Designing a minibinder against a glutathione-dependent formaldehyde-activating enzyme

The starting design is a helical minibinder of 71 residues, modelled against the glutathione-dependent formaldehyde-activating enzyme from Sphingomonadales.

Target: MTEGTDQPLKGHCLCGAVQITVTAFHKEIDICHCRMCQRWGGAFYAGLESDAFEIEGEDRISVYKSSDWAERAFCSKCGSNLWYKFLPTGNRTFLAGLFDVPEGMPIKHQIFVDEKPDWYDLAQESPMKTGPEIIAEAEAVGFTFD

Starting binder: GSLEEAEKLAREKAEQLYRLEKEVGYGSLPDFFFALIFDRMKKNPAFAKLSSKERVKIFRKAFAEAKKELQ

Structure prediction before any mutation:
Amino acid sequence: MTEGTDQPLKGHCLCGAVQITVTAFHKEIDICHCRMCQRWGGAFYAGLESDAFEIEGEDRISVYKSSDWAERAFCSKCGSNLWYKFLPTGNRTFLAGLFDVPEGMPIKHQIFVDEKPDWYDLAQESPMKTGPEIIAEAEAVGFTFD
Amino acid sequence: GSLEEAEKLAREKAEQLYRLEKEVGYGSLPDFFFALIFDRMKKNPAFAKLSSKERVKIFRKAFAEAKKELQ
């Protein structure tokens, strides 16, 4: 996860009340096109995953529990989305747009492309997976949903 | 009982998910994917009877155990 991270990334919400410093992160952007992400941010969610970070302005952070397994955080002053948090592990995927992400950061995957509207595409080539393909991958390694 | 079944199932699912992550890579299975899988597991009666807080607690323990064993 932390490979090649020599310099922290600094980011902030639109109004500046929430400041986030990521000291170790996956050097890749994850893109989710699902309907929930569309409703949350207007299009896709561009995530930067990290478990090594510092936050200032926590009193300005509101959290919405979007499912039994997930929370979505946003700035209570300006409304900027901040992160998606997977509750069982505590892992956070920060909104990449909060940071000055270095040029050339690759898109690792685009997921739920079967839910993506037809009025946009991302210019960078990257692996794409539909919801059914993700489920099939899980089943291929023996995962069951019953 | 029912709690015992849920703990056993949670451990089995945590191991399955770690193997999937290992084969595909940690960063290729974003947390949204895991949330989808866990939402589907609520259809299992052993999990359906638990509160959201109980499900999270059981899986947190199961993930920690699977990580220690499968590293």
């Amino acid at each position: 996860m932390t490979e090649g991270t020599d310099q922290p990334l600094k980011g902030h919400c639109l109004c500046g009340a929430v400041q986030i410093t990521v000291t170790a992160f996956h050097k890749e952007i994850d893109i989710c096109h699902c309907r929930m992400c569309q409703r949350w941010g207007g299009a896709f969610y561009a995530g930067l995953e990290s478990d090594a970070f510092e936050i200032e302005g926590e009193d300005r952070i509101s959290v919405y529990k979007s499912s039994d397994w997930a929370e979505r955080a946003f700035c209570s002053k300006c409304g900027s989305n901040l992160w998606y948090k997977f509750l069982p592990t505590g892992n956070r995927t920060f909104l990449a747009g909060l940071f000055d992400v270095p040029e050339g950061m690759p898109i690792k995957h685009q997921i739920f492309v079967d839910e993506k509207p037809d009025w946009y595409d991302l210019a960078q080539e990257s692996p794409m997976k539909t919801g059914p393909e993700i489920i099939a991958e899980a089943e291929a390694v023996g995962f069951t949903f019953d | 009982g029912s709690l015992e079944e849920a703990e056993k199932l949670a451990r089995e699912k945590a191991e399955q998910l770690y193997r999937l992550e290992k084969e595909v890579g940690y960063g290729s299975l974003p947390d949204f994917f895991f949330a989808l899988i866990f939402d589907r597991m609520k259809k299992n009666p052993a999990f359906a009877k638990l509160s959201s807080k109980e499900r999270v607690k059981i899986f947190r323990k199961a993930f920690a155990e699977a990580k220690k064993e499968l590293q």

The binder's helix 2 lies across the target's strands, loops and a helix, meeting Y84, F86, I111 and I134. Helix 1 rests against the target's V141 and F143, and helix 4 against its W69 and P88. Structures and binding changes alike come from computed predictions of each interface, not from measurement. Each trial is compared with the parent sequence, the best design up to that point.

1. Do D31->N and L36->A together improve, impair or maintain binding? They likely improve it, and become part of the parent sequence. In helix 2, D31 sits near the like charge of the target's E49, whereas neutral N31 hydrogen-bonds to T93, to the backbone of N91 and, through its own backbone, to E49. A36 keeps the target's F112 and trades I135 for I134. Relief of repulsion is plausible, but neither substitution is tested alone.

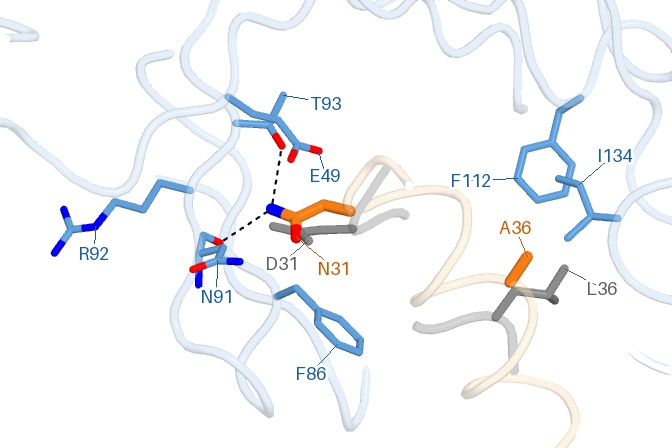
D31->N and L36->A near the target's E49, N91, T93, F112 and I134, with old side chains gray, new ones orange and target residues blue. Here and below, any dashes link polar atoms that lie close in one sampled model; the text counts only contacts that most of the models share.

2. What does L20->E mean for binding? A large reduction is predicted. L20, in helix 1, lies against the target's A138 and V141, and with glutamate no reliable placement emerges. This greasy patch probably cannot accommodate a charge.

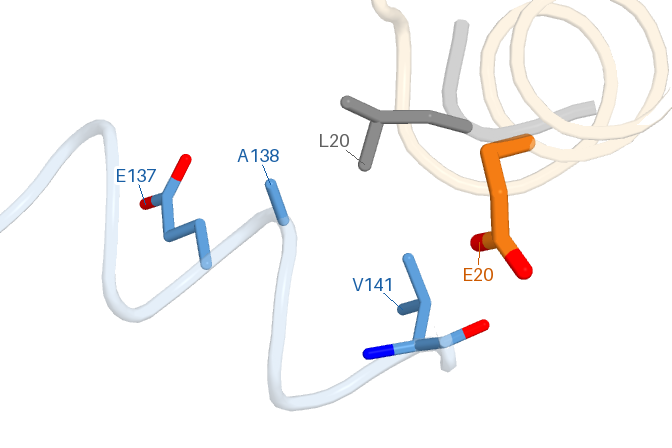
L20->E laid onto the earlier pose, by the target's E137, A138 and V141.

3. Were the binder to carry P30->A and R60->A, how would it fare? Likely on par with the parent sequence, which stays. Loop residue 30 loses its touch on the target's D30. In helix 4, alanine gives up R60's hydrogen bond to the target's L87 backbone and rests on P88. Hydrogen bonds gained elsewhere may offset the losses.

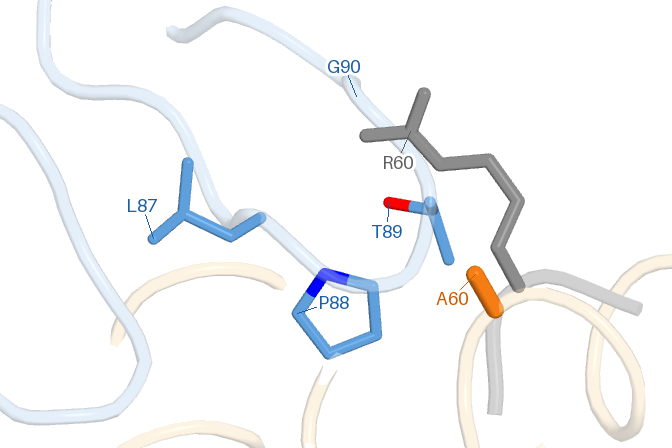
R60->A by the target's L87, P88 and T89.

4. Would dropping V56->I mean missing a better binder? No, predicted binding is about the same, so valine stays. In helix 4, isoleucine keeps valine's contacts with the target's W69 and L87 and adds P88. The extra carbon seems to fit without benefit.

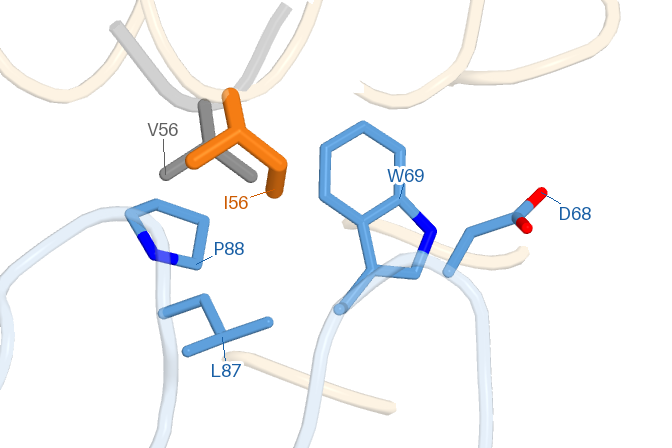
V56->I by the target's W69, L87 and P88.

5. Does S52->A strengthen, weaken or preserve binding? It likely preserves it, and is not adopted. This helix 4 serine hydrogen-bonds to the target's K65 and D68 backbone, while alanine merely leans on D68. Those bonds apparently contribute little.

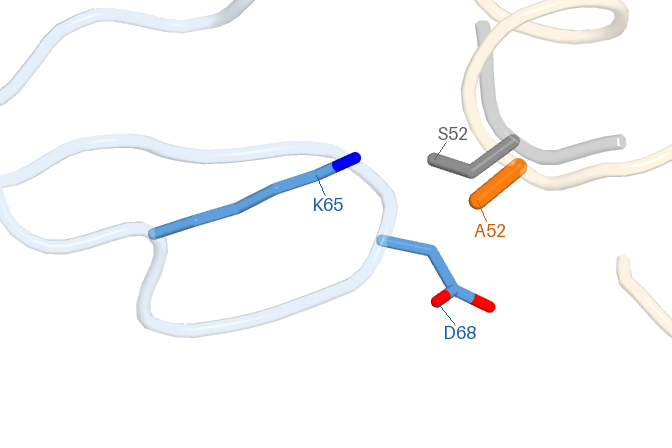
S52->A by the target's K65 and D68.

6. What is the consequence of F38->N? Predicted binding falls. F38, in helix 2, nestles among the target's W69, F86 and P88. Asparagine reaches only W69 and the binder shifts, suggesting that a small polar group cannot fill this ring-lined site.

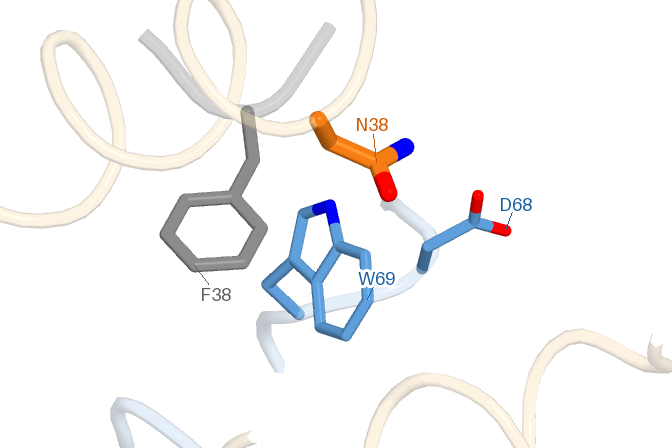
F38->N by the target's D68 and W69, with the old binder laid onto the new pose.

7. How would a binder carrying A35->M compare with the parent sequence? Likely level, so alanine remains. Methionine moves this helix 2 contact from the target's F86 to Y84, and the binder's K42 regains a salt bridge with D68. One aromatic neighbor seems simply to replace another.

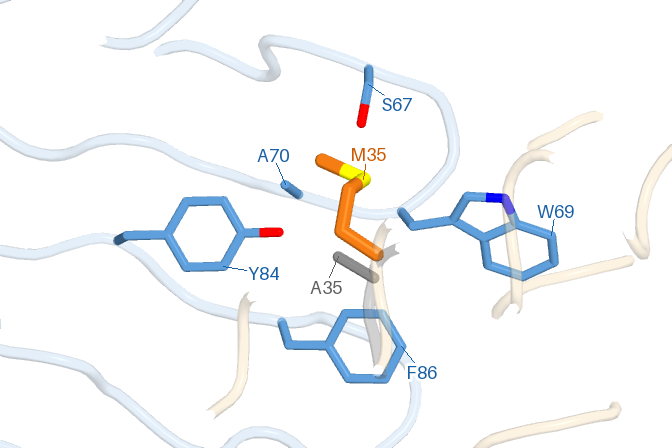
A35->M by the target's W69, Y84 and F86.

8. Would passing over I37->D cost us a better binder? No, binding is expected to decline. I37, in helix 2, touches the target's F143 and F145. Aspartate loses F143 and the binder shifts. It hydrogen-bonds to the target's D146 backbone but also approaches that residue's negative charge, probably a poor exchange for hydrophobic contact.

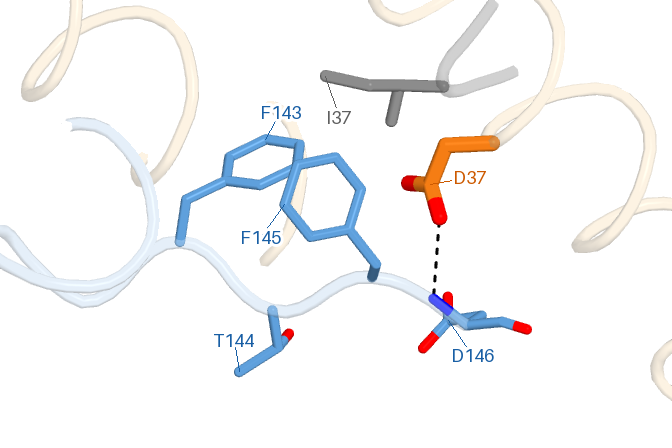
I37->D by the target's F143, F145 and D146, with the old binder laid onto the new pose.

9. Does F33->N help, harm or maintain binding? It likely harms it greatly. F33, in helix 2, lies against the target's K129 and I134, and with asparagine the binder finds no convincing position. A short amide presumably cannot replace the ring's broad nonpolar face.

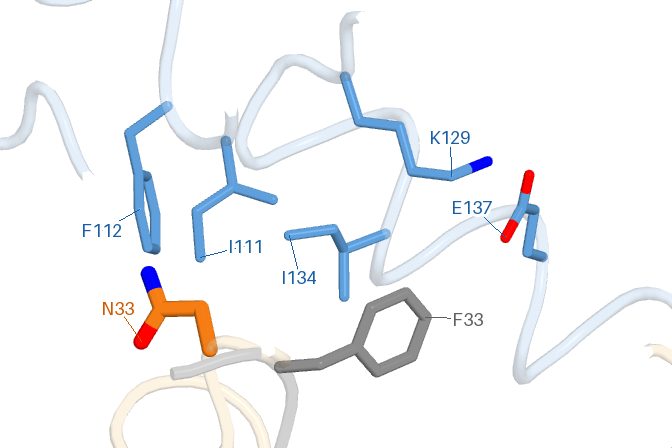
F33->N laid onto the earlier pose, by the target's I111, K129 and I134.

10. What follows from F59->I? Sharply reduced binding is predicted. In the starting design this helix 4 ring meets the target's W69 and P88, and the variant has no dependable docked arrangement. Isoleucine is also hydrophobic, so size or shape may matter, perhaps for the binder's own fold too.

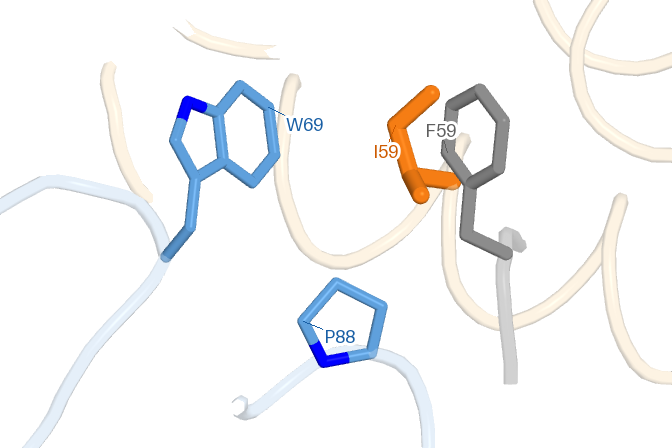
F59->I by the target's W69 and P88.

11. Were the binder to carry F38->Y, how would it do? Likely better than the parent sequence, which it replaces. Tyrosine keeps phenylalanine's packing with the target's W69, F86 and P88, while the binder's P30 gains H109 and its D39 gains W69. Alongside the asparagine result, this suggests that the site wants a ring. The hydroxyl shows no new bond to explain the gain.

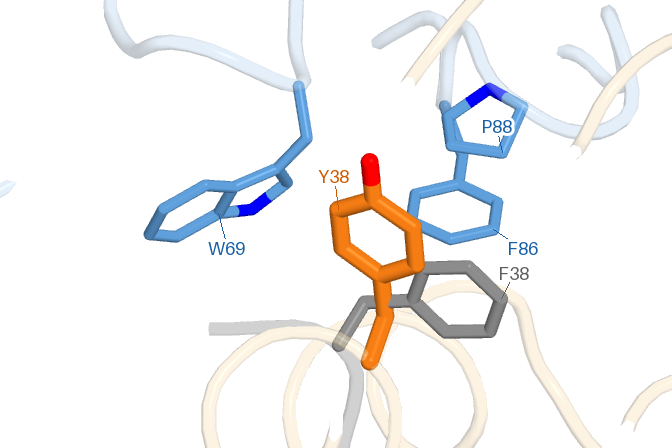
F38->Y by the target's W69, F86 and P88.

12. Would leaving out F63->Y mean missing an improvement? No, predicted binding drops steeply. F63, in helix 4, covers the target's P88 and T89. Tyrosine keeps only T89, and the binder's distant S28 and P30 lose contacts. There may be no room for a hydroxyl here.

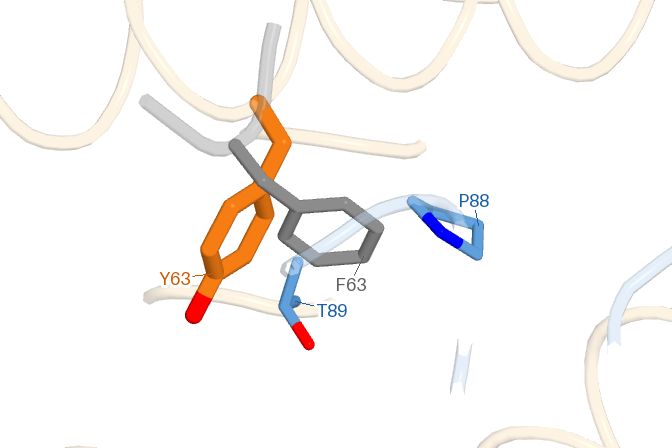
F63->Y by the target's P88 and T89.

13. Does S28->G raise, lower or maintain binding? It likely lowers it a great deal. This loop serine hydrogen-bonds to the target's H26, while glycine only grazes E49, and the binder's N31 loses contacts with E49 and N91. Glycine's flexibility may also unsettle the approach to helix 2.

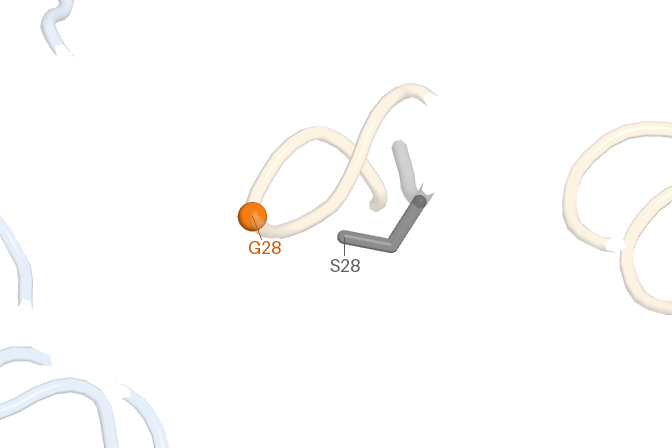
S28->G, with the old binder laid onto the new pose and no target residue close enough to draw.

14. What does F33->V do to binding? The prediction is a large loss. F33 now touches the target's H109, I111, K129 and I134, and valine yields no credible complex. Since asparagine fares similarly, the site probably needs the ring's bulk as well as its hydrophobicity.

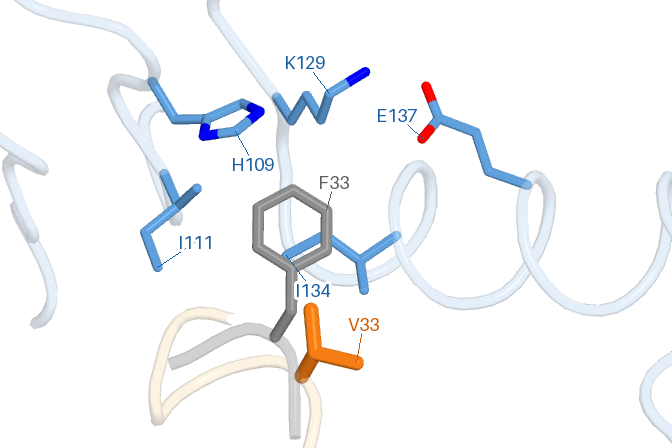
F33->V laid onto the earlier pose, by the target's H109, I111, K129 and I134.

15. How would the binder fare with R60->L? Likely far worse than the parent sequence. R60 hydrogen-bonds to the target's L87 and P88 backbone and rests on P88, while the leucine variant cannot be placed reliably. Alanine was tolerated alongside P30->A in an earlier parent, so losing arginine may not be the whole cause. Leucine's branched bulk might fit poorly.

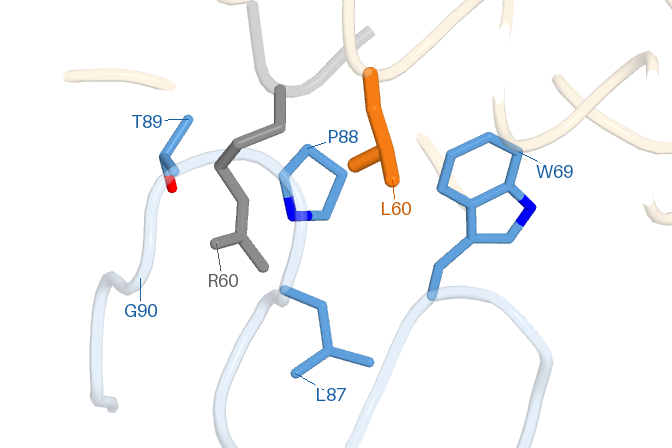
R60->L by the target's L87, P88 and T89.

16. Would discarding D39->M mean missing a better binder? Yes, it is predicted to bind better, and joins the parent sequence. In helix 2, aspartate touches only the target's W69, whereas methionine spans W69 and F112. A flexible nonpolar chain plausibly suits these two rings better than a charge does.

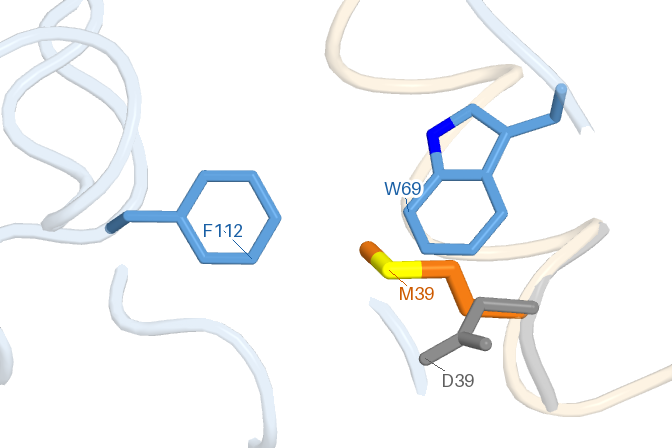
D39->M by the target's W69 and F112.

17. Does L29->K improve, impair or maintain binding? It likely impairs it severely. This loop leucine only brushes the target's E49. Lysine forms a salt bridge with E137, but the binder's R60 loses its packing on P88 and T89. The contacts do not readily explain so large a fall.

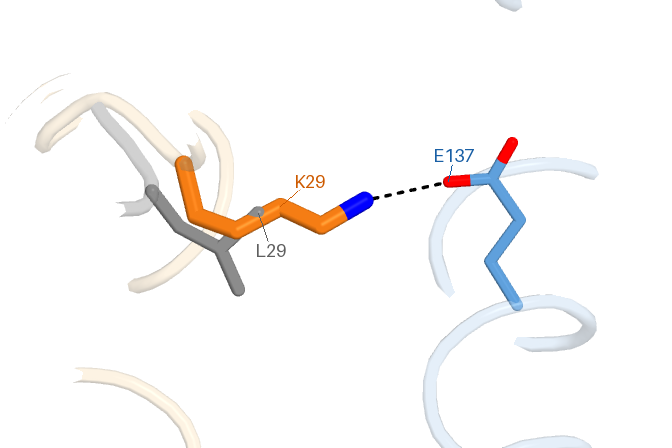
L29->K by the target's E137.

The best design comes from trial 16 and carries D31->N, L36->A, F38->Y and D39->M. Its interface is modelled with confidence, and its predicted binding is far better than that of the starting design.

Final binder: GSLEEAEKLAREKAEQLYRLEKEVGYGSLPNFFFAAIYMRMKKNPAFAKLSSKERVKIFRKAFAEAKKELQ

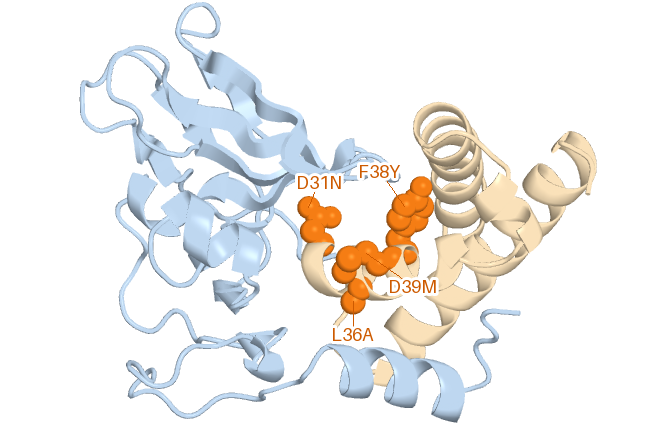
The final complex, with the target pale blue, the binder pale orange and the changed side chains as orange spheres.

What does this target want? The predictions favor an interface carried by a largely hydrophobic helix 2. That means a large ring at binder position 33 against the target's I111 and I134, tyrosine at 38 among W69, F86 and P88, and methionine at 39 between W69 and F112. Neutral N31 near the target's E49 is favored together with small A36. On the flanks, the binder does best keeping nonpolar L20 and I37, hydrogen-bonding S28, and phenylalanines at 59 and 63. Positions 35, 52 and 56 tolerate the substitutions tried.

The predictions argue against acids at binder positions 20 and 37, smaller side chains at 33, 38 and 59, glycine at 28, lysine at 29, leucine at 60 and tyrosine at 63. A new salt bridge or hydrogen bond does not by itself signal better predicted binding.